A minibinder against the tRNA-modifying protein TsaE

The target was TsaE, a tRNA threonylcarbamoyladenosine biosynthesis protein from a gammaproteobacterium. The sequence used may represent one domain of it.

Target sequence: MFEPLSLSSPEATEATGRRLAQIIFAAAPDLLCIYLHGELGAGKTTFARGFLRGCGHTGRVPSPTYTLVEPYDCGAYQVFHMDLYRLQDGAELEFLGISDMLHTRSIQLIEWPERGAGGLADADLQVFLKVIPEGRSCELRAGTPAGENLLQQWLV

The starting binder was a helical miniprotein of 65 residues: SLKKEFEKIFEEYFKVVVEEIKKLKNEELKKAFQDQLIDIEAEEDGIEESIEKLDEIIEKIKKLN

The site consisted mostly of target loops, including Glu39 to Ala42, Arg60 to Tyr66, Tyr85, Arg86 and Trp112. Around them lay helical residues such as Pro10, Glu11, Thr45 and Arg49, and the strand residues Val131 and Arg136. All structures and outcomes described here were computed predictions, and none was measured in an experiment. Each variant was built on the running best and compared with it. That was initially the starting binder, which could not be placed reliably on the target.

The first variant, L37A/A42P, changed the binder's second helix, where neither original residue had contacts that could be assigned. With these substitutions, the predicted affinity fell, and the start was kept. The binder's position remained uncertain, so contacts offered no explanation, although proline often disrupts a helix.

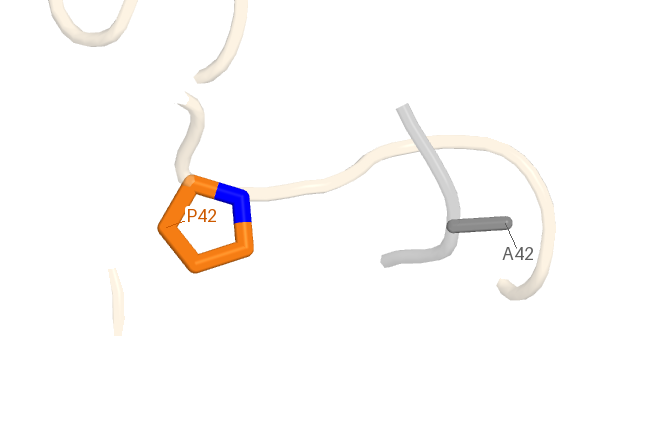
A42P, with the old binder laid onto the new pose and no target residue near enough to draw; close-ups show old side chains in gray, new ones in orange and target residues in blue. Dashes in these pictures mark polar contacts in a single prediction; the text goes by what most predictions agree on, which may be fewer bonds.

K22H/E44D altered Lys22 in the binder's first helix and Glu44 in the loop after the second, again with no known contacts. The pair was flagged as probably binding more loosely than the running best and was dropped. No dependable binding mode emerged to explain the decline.

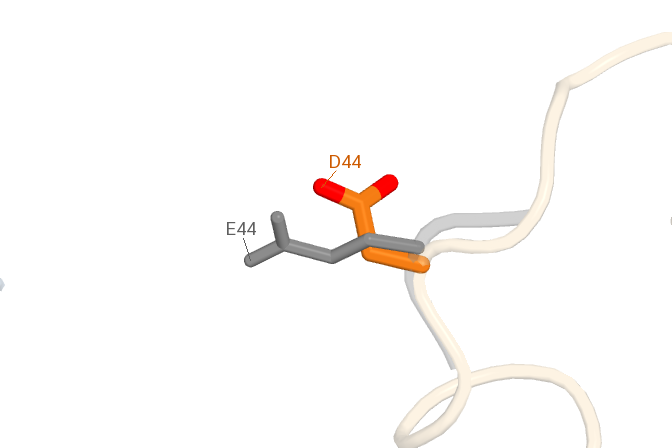
E44D, with the old binder laid onto the new pose and no target residue within drawing range.

E41K/E44Y reversed a charge in the binder's second helix and put an aromatic ring in the loop, replacing glutamates that had no established partners. What it produced was weaker predicted binding, so the start remained the running best. Here too, the complex was too uncertain to interpret.

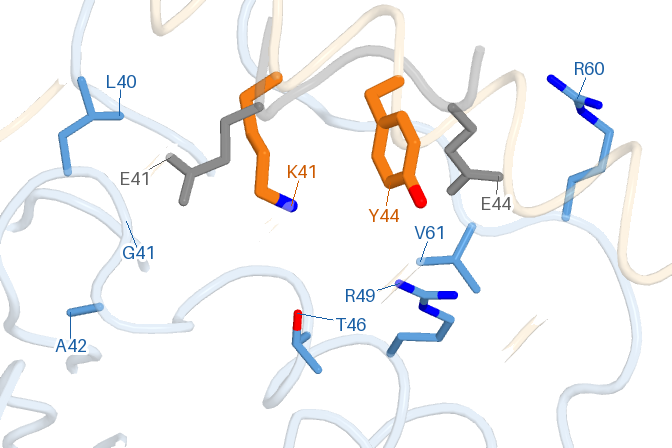
E41K and E44Y with target Leu40, Gly41, Ala42, Thr46, Arg49, Arg60 and Val61.

E11W replaced another glutamate of undetermined contacts, this one in the binder's first helix. Adding it was expected to make binding much tighter, and the variant became the running best. The binder now took up a definite position. Its Trp11 lay against target Ser9, Pro10, Thr13, Gly43, Thr46 and Arg136, and its backbone formed a hydrogen bond with that arginine. The broad indole ring probably supplied an anchoring surface that glutamate could not.

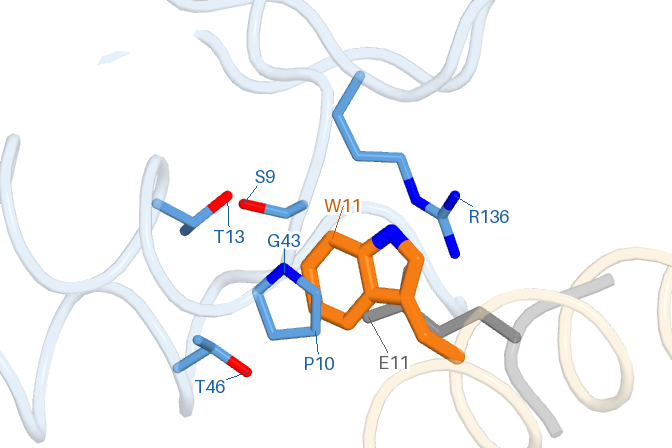
E11W with target Ser9, Pro10, Thr13, Gly43, Thr46 and Arg136.

W11D exchanged that ring, which spanned the patch from target Pro10 to Arg136, for a short acid. The target was predicted to find this a looser partner, and Trp11 stayed. Binder Asp11 touched Pro10 and formed a salt bridge with Arg136, while binder Glu44 gained one with target Arg60. However, binder Glu41 lost its hydrogen bond to the backbone of target Gly41, and binder Ala42 came away from target Ser63. The new charge pairs apparently did not make up for the lost packing and hydrogen bonds.

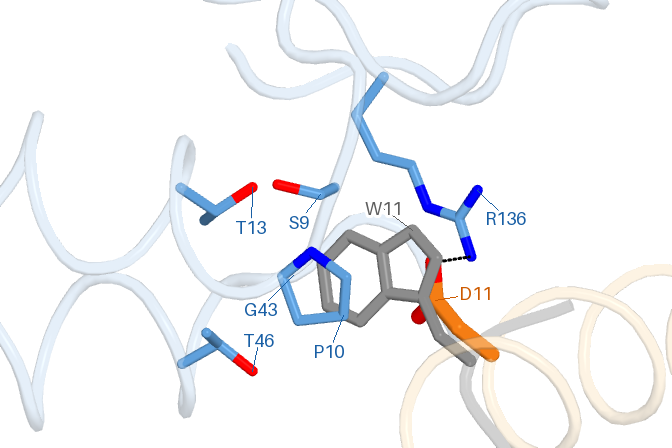
W11D with target Ser9, Pro10, Thr13, Gly43, Thr46 and Arg136.

D39W/E44W replaced two acids on the binder. Asp39, in the second helix, had packed and hydrogen-bonded with target Tyr66 and formed a salt bridge with Arg86. Glu44 had paired with target Arg49 and Arg53, rested against Arg60 and bonded to the backbone of Val61. Predicted affinity fell sharply, and the variant was discarded. It could no longer be positioned reliably. Bulky rings probably suited this arginine-rich surface poorly, though the separate cost of each was unknown.

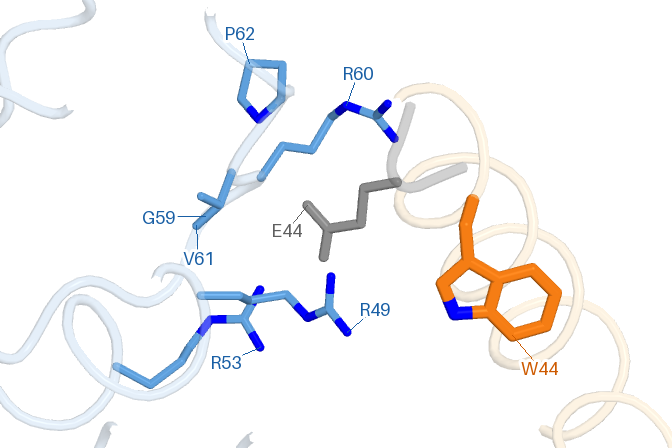
E44W with target Arg49, Arg53, Gly59, Arg60, Val61 and Pro62.

D35M/A42T also changed the binder's second helix. Asp35 had hydrogen-bonded to target Tyr85 and, through its backbone, to Arg86, while Ala42 had nestled against target Ser63 with a hydrogen bond between their backbones. This variant was flagged as probably binding far more loosely and was not kept. Its placement became uncertain. Methionine may have given up a useful polar contact, or branched threonine may have crowded the close approach to Ser63.

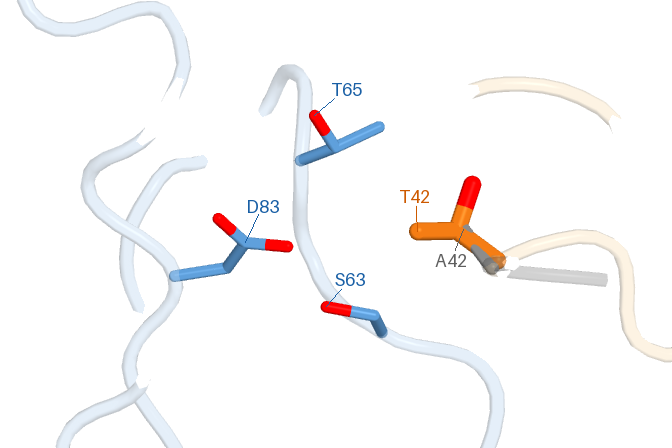
A42T, with the variant laid onto the earlier design's pose, beside target Ser63, Thr65 and Asp83.

K15V/E44Q removed a charge from each of two regions. Lys15, in the binder's first helix, had touched target Val131 and bonded to the backbone of Ile132, but sat near the similarly charged Arg136. Glu44 had held the salt bridges to target Arg49 and Arg53. The result was tighter predicted binding, and both substitutions were carried forward.

Binder Val15 kept the contact with Val131, and Gln44 lay against target Thr45 and hydrogen-bonded to Arg49. Binder Lys8 gained a hydrogen bond to the backbone of target Ser8, and Trp11 reached Ser8 and Gly135. Relief of repulsion near Arg136 was a plausible cause, although neither substitution was tried alone. The salt bridges at position 44 were evidently dispensable in this combination.

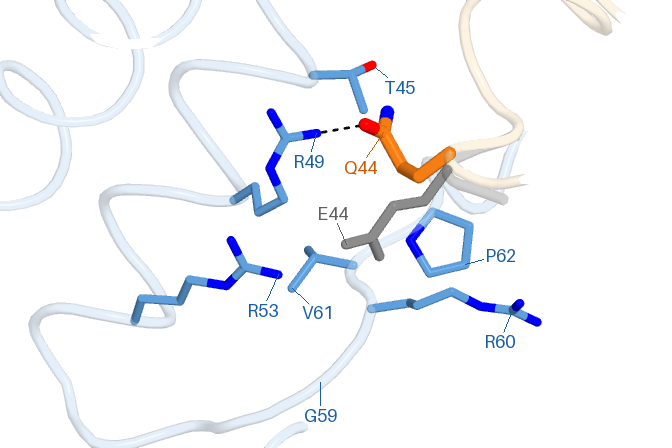
E44Q with target Thr45, Arg49, Arg53, Gly59, Arg60, Val61 and Pro62.

K4E/G46F changed Lys4 in the binder's first helix, which had only grazed target Glu11, and Gly46 in the loop, which had no persistent contact. Adding the pair was expected to make binding much weaker, so it was set aside. Binder Glu4 now faced the like charge of Glu11. Phe46 leaned on target Arg60, and binder Asp45 and Glu49 paired with target Arg49 and Arg60, respectively. Meanwhile the binder lost its Lys8 bond to Ser8 and its Ala42 contacts with Ser63, suggesting that repulsion had shifted it on the site.

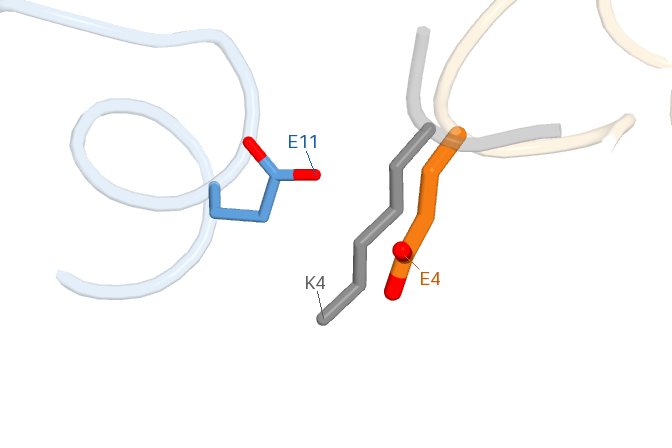
K4E with target Glu11.

W11D/Q34Y replaced the binder's tryptophan, then touching target Ser8 to Pro10, Gly135 and Arg136, along with Gln34 in the second helix, which touched target Leu40. The target was predicted to find this an essentially unchanged partner, and the running best stood. Binder Asp11 kept the Pro10 contact and the backbone bond to Arg136, and added a salt bridge to that arginine. Tyr34 reached target Tyr85 as well as Leu40, and binder Lys4 paired with target Glu11, though the Lys8 bond was lost. These gains may have offset the missing indole.

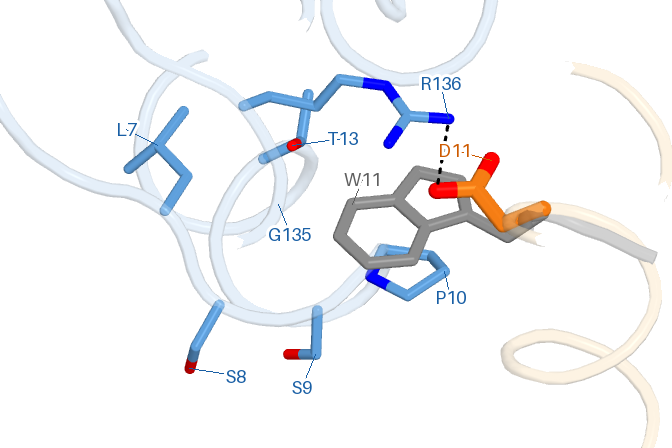
W11D with target Leu7, Ser8, Ser9, Pro10, Thr13, Gly135 and Arg136.

K4E/L29E again replaced the binder lysine bordering target Glu11, this time with a change to Leu29, a second-helix residue that made no lasting target contact. Predicted affinity dropped steeply, and neither substitution was retained. Glu29 stayed clear of the target, while Glu4 sat near Glu11. As with K4E/G46F, the binder gained salt bridges to Arg49 and Arg60 but lost its hold on Ser8 and Ser63. The repeated pattern pointed to K4E as the likely cause.

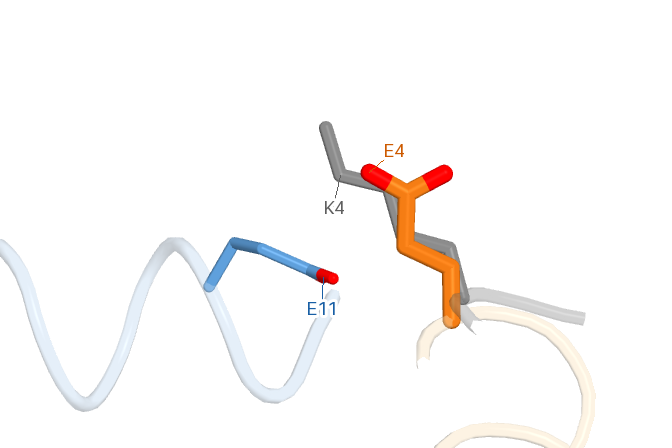
K4E beside target Glu11.

Q34Y/D55E changed the binder glutamine resting on target Leu40 and a third-helix aspartate that lay outside the interface. It was flagged as probably a far looser binder than the running best and was dropped. Tyr34 touched target Leu40, Tyr85 and Trp112, binder Glu41 also met Leu40, and Glu55 found no partner. The Lys8 bond to target Ser8 disappeared, but it had also done so in W11D/Q34Y without a net penalty. The contacts therefore did not explain so large a decline.

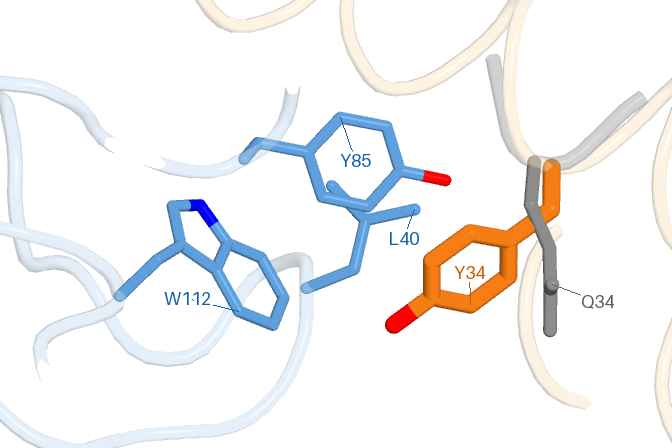
Q34Y with target Leu40, Tyr85 and Trp112.

W11D/F14Y altered both the binder tryptophan beside target Pro10 and Arg136 and the nearby Phe14, which lay on target Leu40 and Gly41. This produced much weaker predicted binding, and the running best was kept. No trustworthy complex was obtained. Since other Asp11 variants had stayed in place, the added hydroxyl at position 14 may have fitted poorly against Leu40 and Gly41, at least without Trp11.

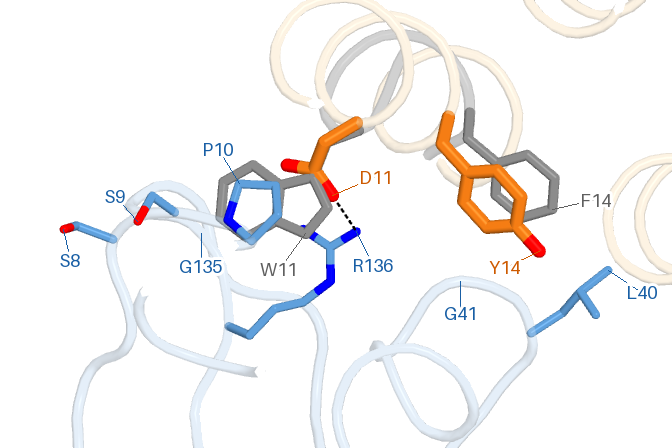
W11D and F14Y with target Ser8, Ser9, Pro10, Leu40, Gly41, Gly135 and Arg136.

W11Q/I38W replaced the same tryptophan together with Ile38, which projected from the binder's second helix among target Leu40, Thr65, Tyr85 and Trp112. These substitutions were expected to weaken binding greatly and were not adopted. The binder again lacked a well-defined position. Tryptophan may have been too large for the space isoleucine filled, but the simultaneous loss of Trp11 prevented a firm attribution.

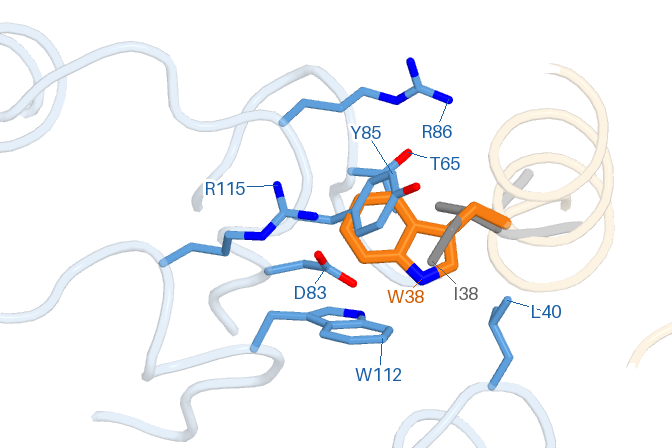
I38W, with the variant laid onto the earlier design's pose, among target Leu40, Thr65, Asp83, Tyr85, Arg86, Trp112 and Arg115.

G46F/I47N changed adjacent loop residues of the binder, neither in regular contact with the target. The target was predicted to find this a tighter partner, and it became the running best. Phe46 merely brushed target Arg49, and Asn47 made no sustained contact. Binder Trp11 shifted from target Ser8 and Ser9 toward Gly41, and binder Glu7 was no longer close to the like charge of target Glu11. Direct contacts explained little, so a change in loop shape may have reseated the binder. Finding Phe46 in an improved variant also strengthened the case against K4E.

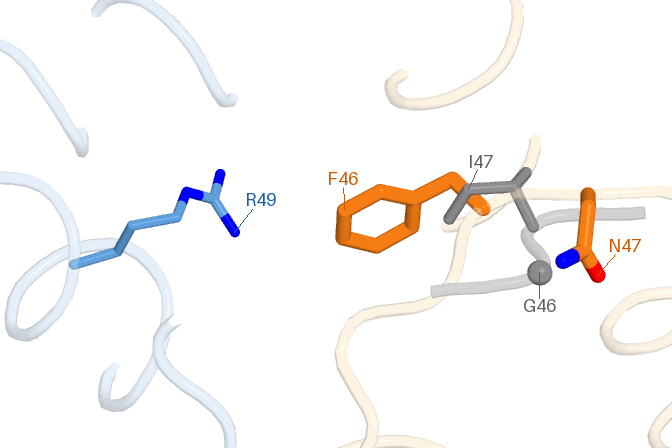
G46F and I47N, with the old binder laid onto the new pose, near target Arg49.

D35E lengthened the binder acid that packed and hydrogen-bonded with target Tyr85 and made a backbone bond to Arg86. Predicted affinity stayed about where it was, and Asp35 was retained. Glu35 preserved the packing and the backbone bond but traded the Tyr85 hydrogen bond for a salt bridge with Arg86, apparently an even exchange.

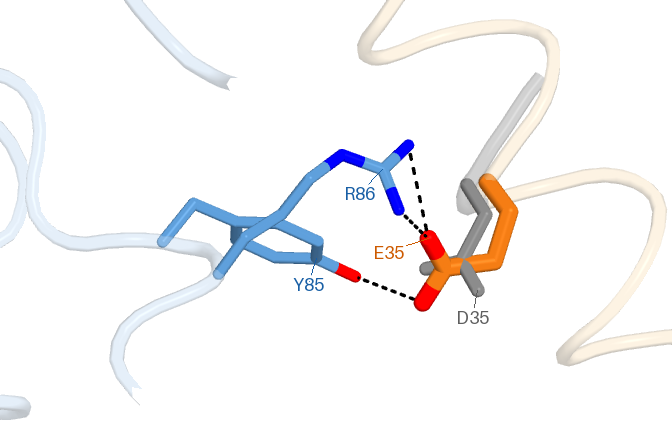
D35E with target Tyr85 and Arg86.

The best design overall carried E11W/K15V/E44Q/G46F/I47N. It had a confidently modelled interface and was predicted to bind far better than the start.

Final sequence: SLKKEFEKIFWEYFVVVVEEIKKLKNEELKKAFQDQLIDIEAEQDFNEESIEKLDEIIEKIKKLN

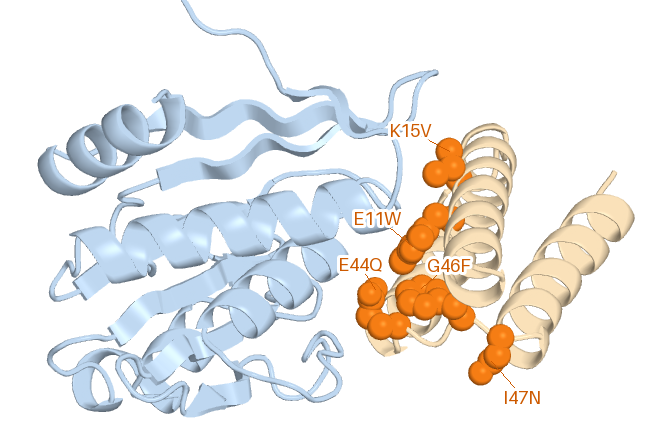
The whole final complex, with the target in pale blue, the binder in pale orange and the side chains that differ from the start as orange spheres.

The predictions favored a binder that surrounded target Leu40 with nonpolar side chains: Phe14, Val18, Leu37 and Ile38, the last also reaching Thr65, Tyr85 and Trp112. Tryptophan at binder position 11, finally resting on target Pro10 and Gly41, gave the clearest single gain, although aspartate there broke even when paired with Tyr34. A small nonpolar residue at 15 suited target Val131 and kept positive charge away from Arg136.

Around that core, the predictions favored either acid at binder position 35 and aspartate at 39, facing target Tyr85, Arg86 and Tyr66. The best design also kept a small alanine at 42 against target Ser63, a neutral polar glutamine at 44 for Thr45 and Arg49, and Asp45 paired with Arg60. Phe46 and Asn47 were supported only as a pair.

The predictions argued most consistently against an acid at binder position 4, beside target Glu11. Larger side chains at 14, 38, 39 and 42 also appeared only in poorer variants, though always with another substitution. Extra salt bridges or aromatic contacts did not by themselves signal tighter predicted binding, particularly when the backbone bond to target Ser63 was lost.